# Mutations at the interface of a minibinder and a DUF3795 domain-containing protein

A histidine in a cysteine-rich loop marks the site on the target, a DUF3795 domain-containing protein. A 73-residue minibinder lies across this loop and its polar surroundings with two helices. All structures and binding changes described here come from computational prediction, and none has been observed experimentally.

Target sequence: MPEKLEHIKKDIIESIAYCGLICKLCHLSETCGGCKSTTNSCGKYLSEEGCFQHNCCLKKGLNGCWECQEFPCDRDMYSTDYDPKIKAFARCIKEDGVDQFIQYVLDNKERCMDVSSGKDYDNKTEKEVLSLLRTGPLNNK

Starting binder sequence: SNMTLAEIKAELAELGPQLQVTKVHLYKINHLIRTGKATPEEIELAERLKKIISTLQDRIDILQIMKIIKENQ

Structure prediction before any mutation:
């Protein structure tokens, strides 16, 4: 079933937000069409002006923050106020490529790792998240 | 429970925004902690919000699985 898996992987890649989070796997996915869709609803919960990363990428004509020459910045979702996994995901995309990033996520999912809020990638440093993506959990048994 | 697909979707549509609002609240308190302006009550609240986020996500995960099962019936 490699062809079916490749279609699933492609769908997930296409859903990656400007900030690096994965909209297909998001807790808002039932009502939100994704960061890059006309039915996105993530930003309205962040501020009256919406999501800074979303608006910044649109203004600059970027497909994601990892394409920005100023990346890594410390603005809004990349500040120390937010979970470091967000910036770490974008850094992984920049350094390893989007296909490899999603492959890490899918491989780790097979090892019971969960990218969702409050789970295995949350409440860690950026370095810890990058290491977790690239090498997986130690002693997963 | 024997929820219908419509009921599962309705709960997901309710819980998703609840989780997002809770996360934004936590991040606002994180700013206060980081800048030294958080009260002891706000520091305690941040820890409770982390637990609420985990609990809401657990429920959402269960509902997502139930949704897939119902869609394949």
């Amino acid at each position: 079933m490699p062809e079916k898996l490749e279609h699933i992987k492609k769908d997930i890649i296409e859903s990656i937000a400007y900030c690096g989070l994965i909209c297909k796997l998001c807790h808002l996915s039932e009502t939100c069409g994704g960061c890059k869709s006309t039915t996105n609803s993530c930003g309205k919960y962040l501020s009256e002006e919406g999501c800074f990363q979303h608006n910044c990428c649109l203004k600059k004509g970027l497909n994601g923050c990892w394409e920005c020459q100023e990346f890594p910045c410390d603005r809004d979702m990349y500040s120390t106020d937010y979970d470091p996994k967000i910036k770490a995901f974008a850094r992984c995309i920049k350094e390893d490529g989007v296909d490899q990033f999603i492959q890490y996520v899918l491989d780790n999912k097979e090892r019971c790792m969960d990218v969702s809020s409050g789970k295995d990638y949350d409440n860690k440093t950026e370095k810890e998240v990058l290491s977790l993506l690239r090498t997986g959990p130690l002693n997963n048994k | 429970s024997n929820m219908t697909l419509a009921e599962i979707k309705a709960e997901l549509a309710e819980l998703g925004p609840q989780l997002q609002v809770t996360k934004v609240h936590l991040y606002k308190i994180n700013h206060l902690i980081r800048t030294g302006k958080a009260t002891p009550e706000e520091i305690e609240l941040a820890e409770r919000l982390k637990k609420i986020i985990s609990t809401l996500q657990d429920r959402i995960d269960i509902l997502q699985i139930m949704k897939i099962i119902k869609e394949n019936q």

Each step makes one mutation in the binder and is compared with the working design, the best sequence up to that point.

## The serine loop and the aromatic contacts

The first step, I53L in helix 2, gives a large predicted loss. Binder Ile53 rests against target Ser117, whereas leucine finds no consistent partner. Nearby, binder Ser54 loses its hydrogen bonds to target Lys119, although binder Asp61 gains a salt bridge to that lysine. Because the two side chains are isomers, the position of the branch probably matters more than hydrophobicity.

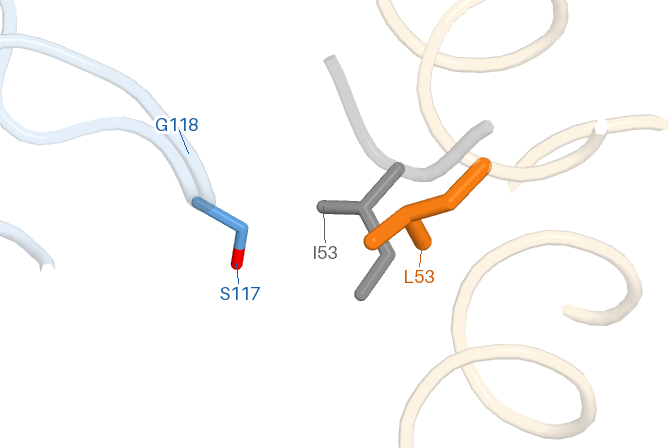
I53L beside target Ser117 and Gly118, with the old side chain in gray, the new one in orange and target residues in blue. The close-ups each come from a single predicted structure, whose polar contacts are dashed; some don't hold up in repeat predictions, and the text doesn't count them.

R34W, in helix 1, is computed to be strongly unfavorable. Binder Arg34 lies against target Thr80 and hydrogen-bonds to it. The tryptophan variant cannot be placed reliably, so its contacts are unknown, but a rigid indole is plausibly a poor substitute for a flexible cation beside target Asp81.

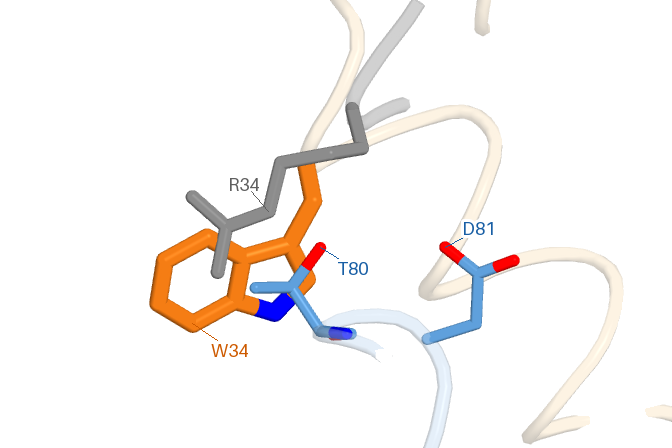
R34W near target Thr80 and Asp81, with the variant laid onto the earlier design's pose.

A predicted loss follows from Q20W in helix 1. Binder Gln20 hydrogen-bonds to target His27 and nestles among that residue, Leu28 and Tyr45. Tryptophan reaches further, touching target Leu28, Cys42, Tyr45, Leu46 and Met77 and bonding to the Cys42 backbone, but it abandons His27. Binder Lys23 and Ile53 also lose packing contacts. The extra hydrophobic surface apparently does not repay what is given up around the histidine.

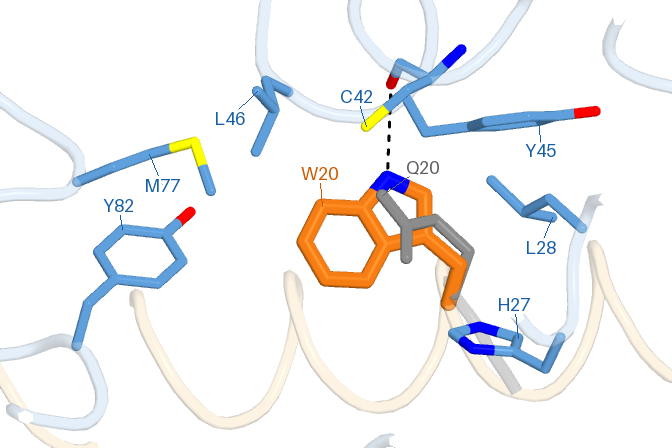
Q20W among target His27, Leu28, Cys42, Tyr45, Leu46, Met77 and Tyr82.

Y27M, further along helix 1, is computed to be neutral. Methionine leans on target Tyr82 just as binder Tyr27 does, suggesting that this contact needs nonpolar bulk more than an aromatic ring. The starting sequence remains the working design.

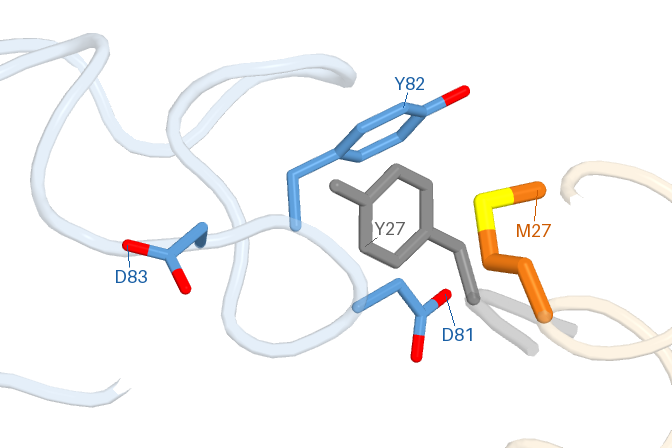
Y27M beside target Asp81, Tyr82 and Asp83.

## The histidine loop and its glutamate

Q64R, in helix 2, produces a predicted gain. Binder Gln64 only grazes target Ser29, while arginine hydrogen-bonds to Ser29 and to the backbone of target Cys26. Its length and guanidinium donors seem well matched to the oxygen atoms of this loop. Binder Lys23 loses contact with target His27, and binder Gln57 loses a bond to the backbone of target Ser117, but Arg64 is carried into the working design.

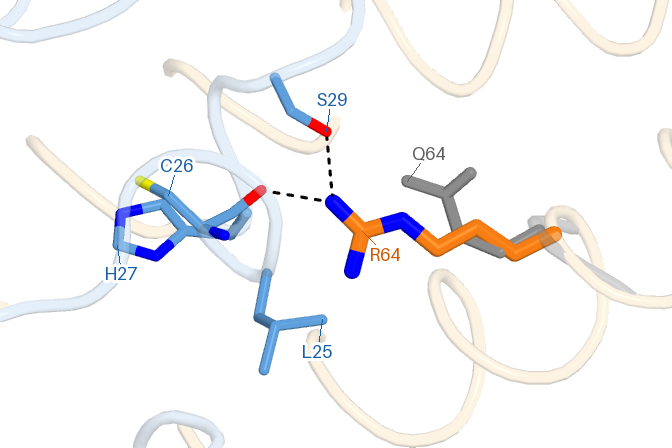
Q64R beside target Leu25, Cys26, His27 and Ser29.

With L12K in helix 1, the predicted loss is large. Binder Leu12 sits against target Glu30, and lysine keeps that contact while adding a salt bridge. Farther away, however, binder Asn30 separates from target Asp81, and binder Lys50 from target Asn123. The leucine may help hold the binder's helices in place, a role that an exposed ion pair would not fill.

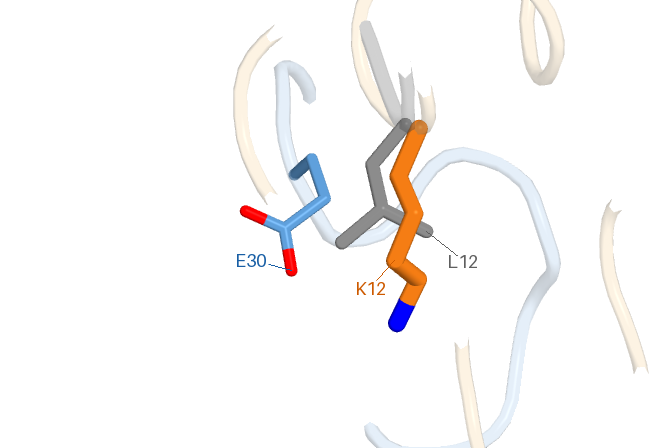
L12K next to target Glu30.

K67H, late in helix 2, is also computed to be highly unfavorable. Binder Lys67 forms a salt bridge with target Glu30. No trustworthy pose emerges for the variant, though a shorter, mostly uncharged histidine would be expected to sustain that pairing poorly.

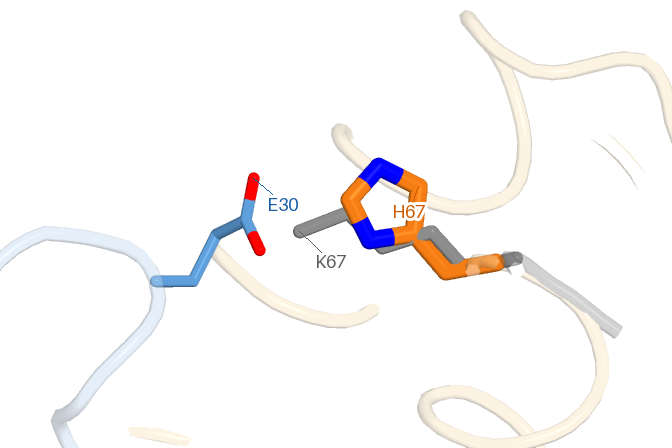
K67H near target Glu30, with the variant superposed on the earlier design's pose.

Shortening a side chain through Q20N brings a large predicted loss. The placement of this variant is uncertain. Asparagine retains the amide of binder Gln20 but lacks one methylene, so it may fall short of target His27 and offer less surface to target Leu28 and Tyr45. Together with the tryptophan result, this suggests a position sensitive to size in both directions.

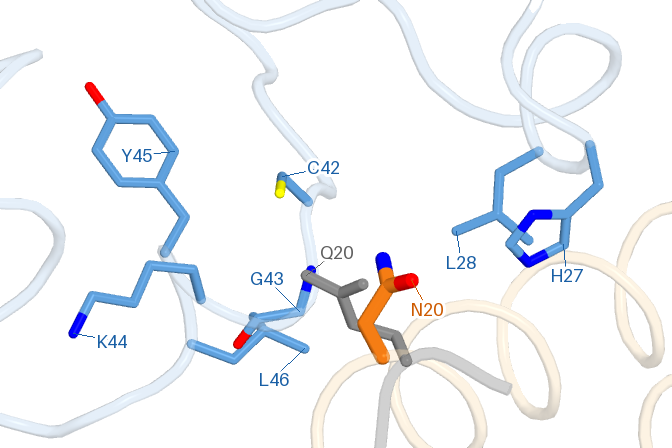
Q20N with target His27, Leu28 and the stretch from Cys42 to Leu46.

The charge reversal K67E is computed to be very unfavorable. Again the complex cannot be modelled with confidence. Glutamate would put a negative charge where binder Lys67 pairs with target Glu30, and both substitutions at this position are consistent with a need for a cation.

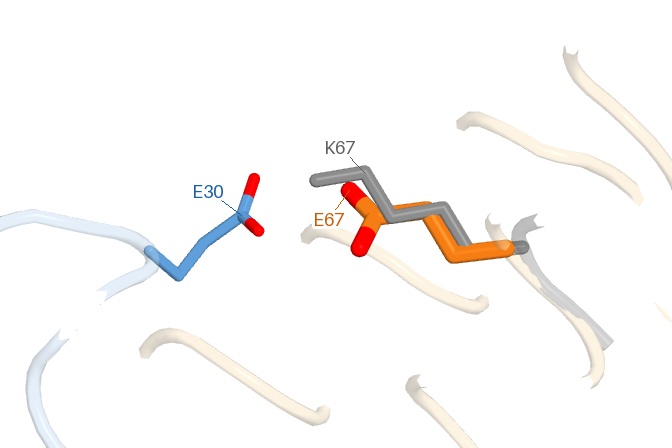
K67E near target Glu30, with the variant overlaid on the earlier design's pose.

R64N leads to a large predicted loss. Asparagine keeps no stable contact with the target, so the bonds from binder Arg64 to target Cys26 and Ser29 disappear. The binder also shifts, and its Asn30 and Lys50 leave target Asp81 and Asn123, respectively. Polarity appears insufficient here without the reach to use it.

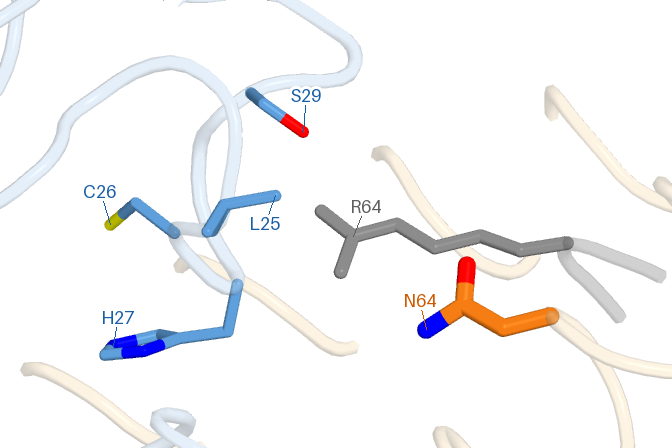
R64N beside target Leu25, Cys26, His27 and Ser29.

## Helix 1 over His27 and Leu28

L19Q leaves predicted binding essentially unchanged. Binder Leu19 lies against target His27. Glutamine preserves that contact and adds hydrogen bonds to target His27 and Ser117, while binder Ser54 loses a bond to target Lys119. The new bonds may do little more than replace those the polar groups would make with water, and the mutation is not kept.

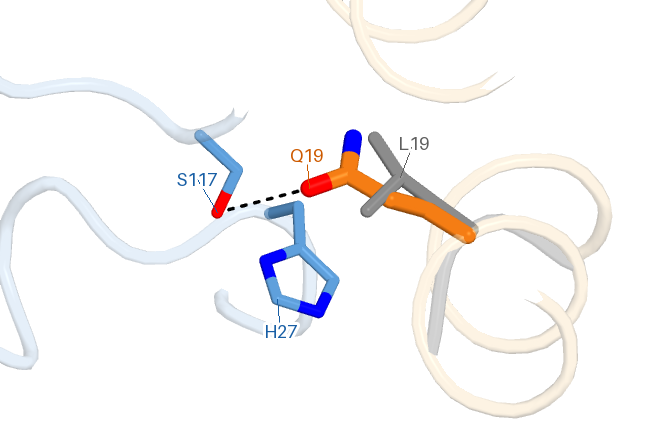
L19Q with target His27 and Ser117.

P17A is likewise computed to make little difference. Binder Pro17 fits against target Leu28 and Tyr45, which the smaller alanine merely brushes, and binder Lys23 regains contact with target His27. The proline's packing therefore seems dispensable, although it stays in the working design.

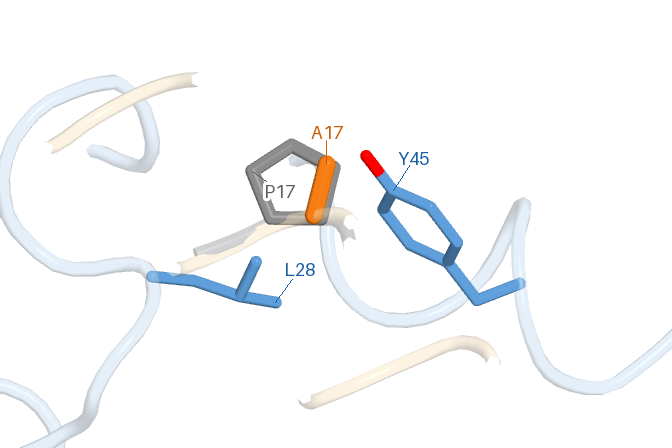
P17A beside target Leu28 and Tyr45.

For the adjacent G16A, a large loss is predicted. Binder Gly16 makes only slight contact with target His27 and Leu28, and the alanine variant has no dependable pose. One possibility is that the helix passes too close to the loop to admit even a methyl group. A sparse contact need not mean room to grow.

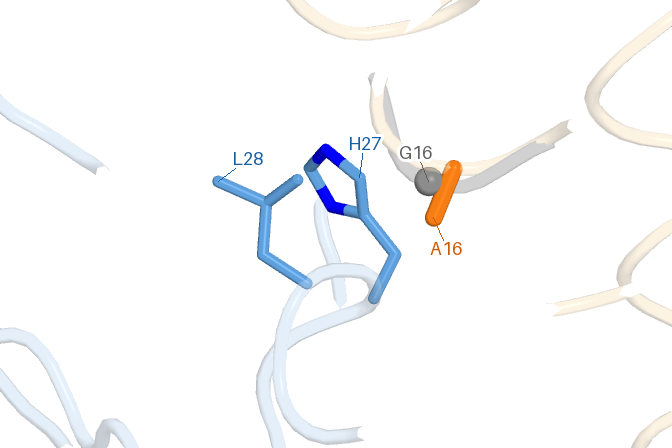
G16A next to target His27 and Leu28.

L19V is computed to be favorable. Like leucine, valine rests against target His27. Elsewhere, binder Asp61 gains a salt bridge to target Lys119, binder Ser54 loses its hydrogen bonds to that lysine, and binder Lys23 approaches the like-charged target Lys85. These mixed changes do not explain the outcome, especially as the same salt bridge appears in variants with predicted losses. A compact side chain may simply fit the histidine better than the longer leucine or glutamine. Val19 joins Arg64 in the working design.

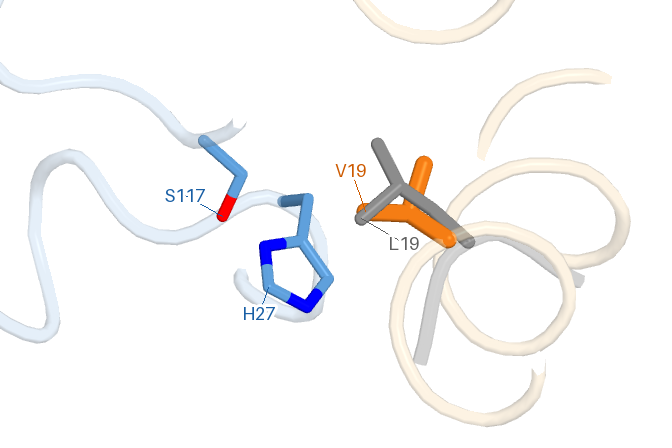
L19V with target His27 and Ser117.

## The polar flanks of the site

H31M, in helix 1, yields no appreciable predicted change. Binder His31 touches and hydrogen-bonds to target Asp81, and methionine keeps only the touch. Meanwhile, binder Lys23 forms salt bridges with target Asp83 and Asp122. The lost bond is either of little value or offset by these pairings, and histidine is retained.

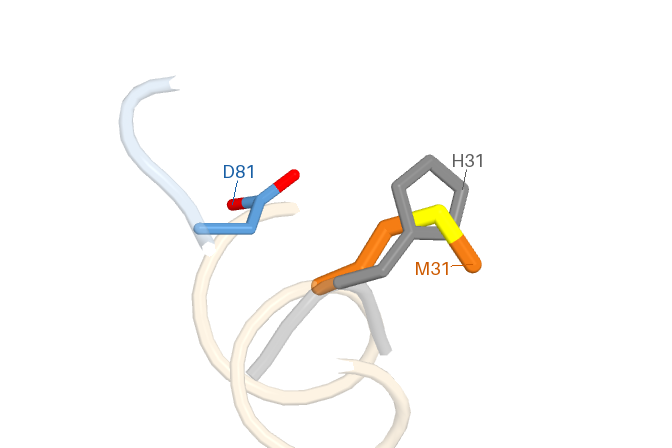
H31M beside target Asp81.

Q57L, in helix 2, carries a large predicted loss. Binder Gln57 lies along target Ser116 and Lys119, whereas leucine contacts target Ser117 instead. On the other helix, binder Asn30 detaches from target Asp81. A branched hydrocarbon probably suits this polar loop less well than a slender amide and may disturb how the whole binder sits.

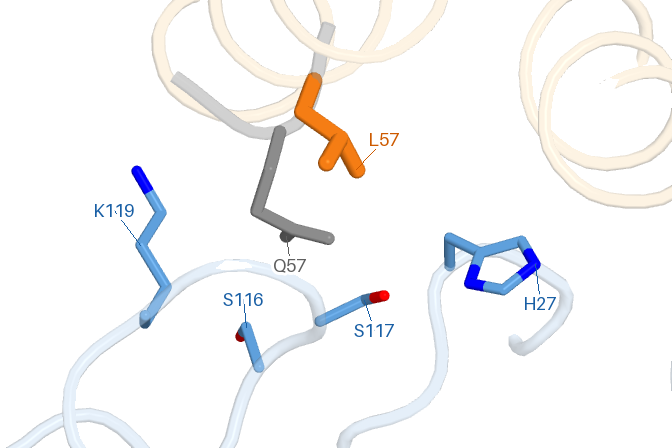
Q57L among target His27, Ser116, Ser117 and Lys119.

The conservative D61E, also in helix 2, is computed to be neutral. Binder Asp61 pairs with target Lys119 but lies close to the like-charged target Asp114. Glutamate stays near Asp114 and gives up the salt bridge, while binder Ser54 recovers its hydrogen bonds to Lys119. The lysine seems able to exchange partners at little cost.

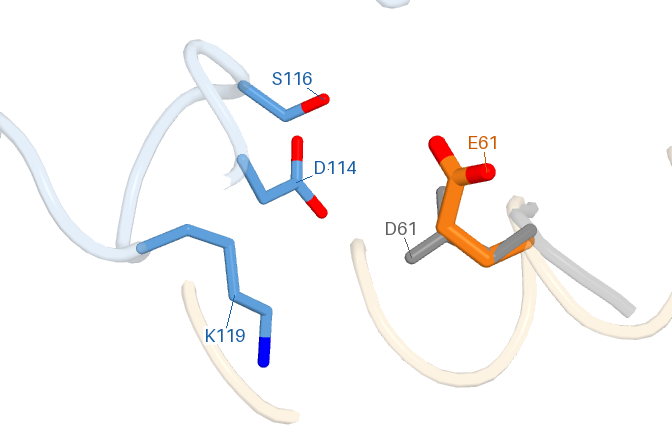
D61E with target Asp114, Ser116 and Lys119.

R64L results in a predicted loss, though a smaller one than R64N. Leucine cannot reproduce the arginine's hydrogen bonds to target Cys26 and Ser29 and has no lasting target contact. Target Lys119 again switches from binder Asp61 to binder Ser54. The milder penalty might reflect leucine's greater helix propensity compared with asparagine. Of the residues tried here, only arginine bonds to the loop.

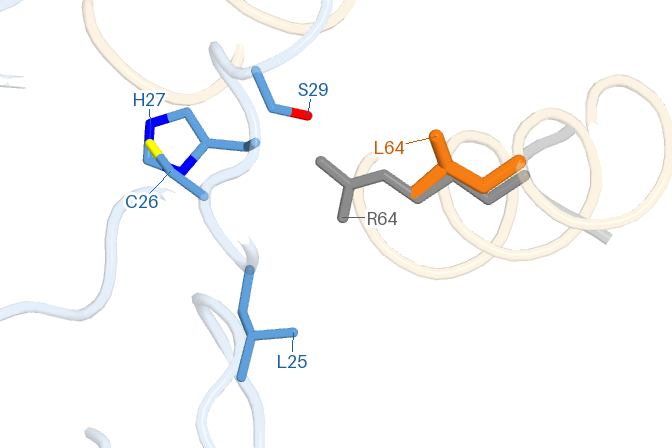
R64L beside target Leu25, Cys26, His27 and Ser29.

D61W is computed to be neither favorable nor unfavorable. Tryptophan spreads over target Asp114, Ser116 and Ser117, removing both the like-charge pairing and the salt bridge of binder Asp61. Binder Ser54 bonds to target Lys119 again, but binder Lys23 and Arg34 lose their hydrogen bonds to target Ser117 and Thr80, respectively. These changes appear to cancel, and the mutation is not adopted.

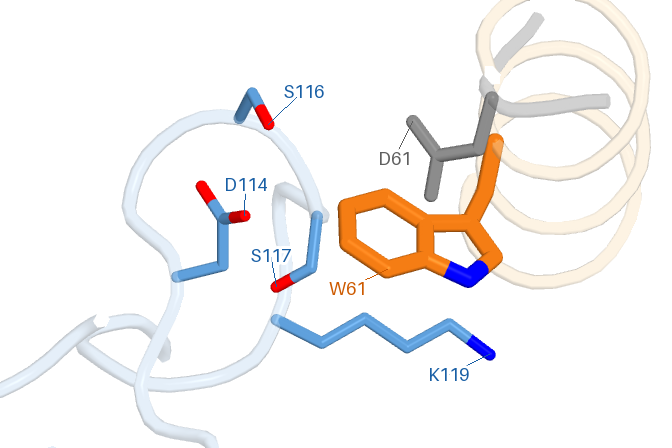
D61W with target Asp114, Ser116, Ser117 and Lys119.

## The interface as a whole

The best design overall combines Q64R and L19V. It shows a large predicted gain over the starting binder, and its interface is modelled with confidence.

Final binder sequence: SNMTLAEIKAELAELGPQVQVTKVHLYKINHLIRTGKATPEEIELAERLKKIISTLQDRIDILRIMKIIKENQ

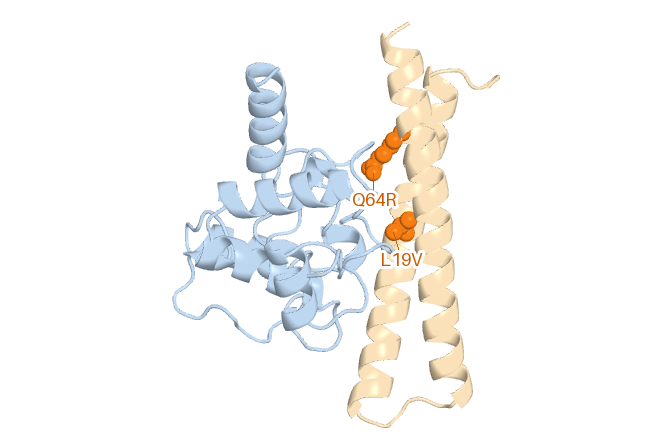
The final complex, with the target in pale blue, the binder in pale orange and the side chains that differ from the start as orange spheres.

The predictions favor a close fit to the target loop from Cys26 to Glu30. On binder helix 1, this means glycine at 16, a compact valine at 19 and a glutamine at 20 that reaches target His27, supported by a hydrophobic leucine at 12. On helix 2, it means long, positively charged side chains: Arg64 for the target's Cys26 backbone and Ser29, and Lys67 for its Glu30. On the flanks, the predictions favor binder Arg34 at target Thr80 and Asp81, and binder Ile53 and Gln57 along target Ser116 to Lys119.

Binder positions 17, 27, 31 and 61 tolerate the substitutions tried, with no predicted benefit. The changes computed to be unfavorable are enlarging Gly16, resizing Gln20, shortening Arg64, removing the positive charge at 34 or 67, introducing one at 12, and placing leucine at 53 or 57. Extra contacts alone are a poor guide on this target, where the predictions favor side chains that reach their partners while leaving the rest of the interface seated.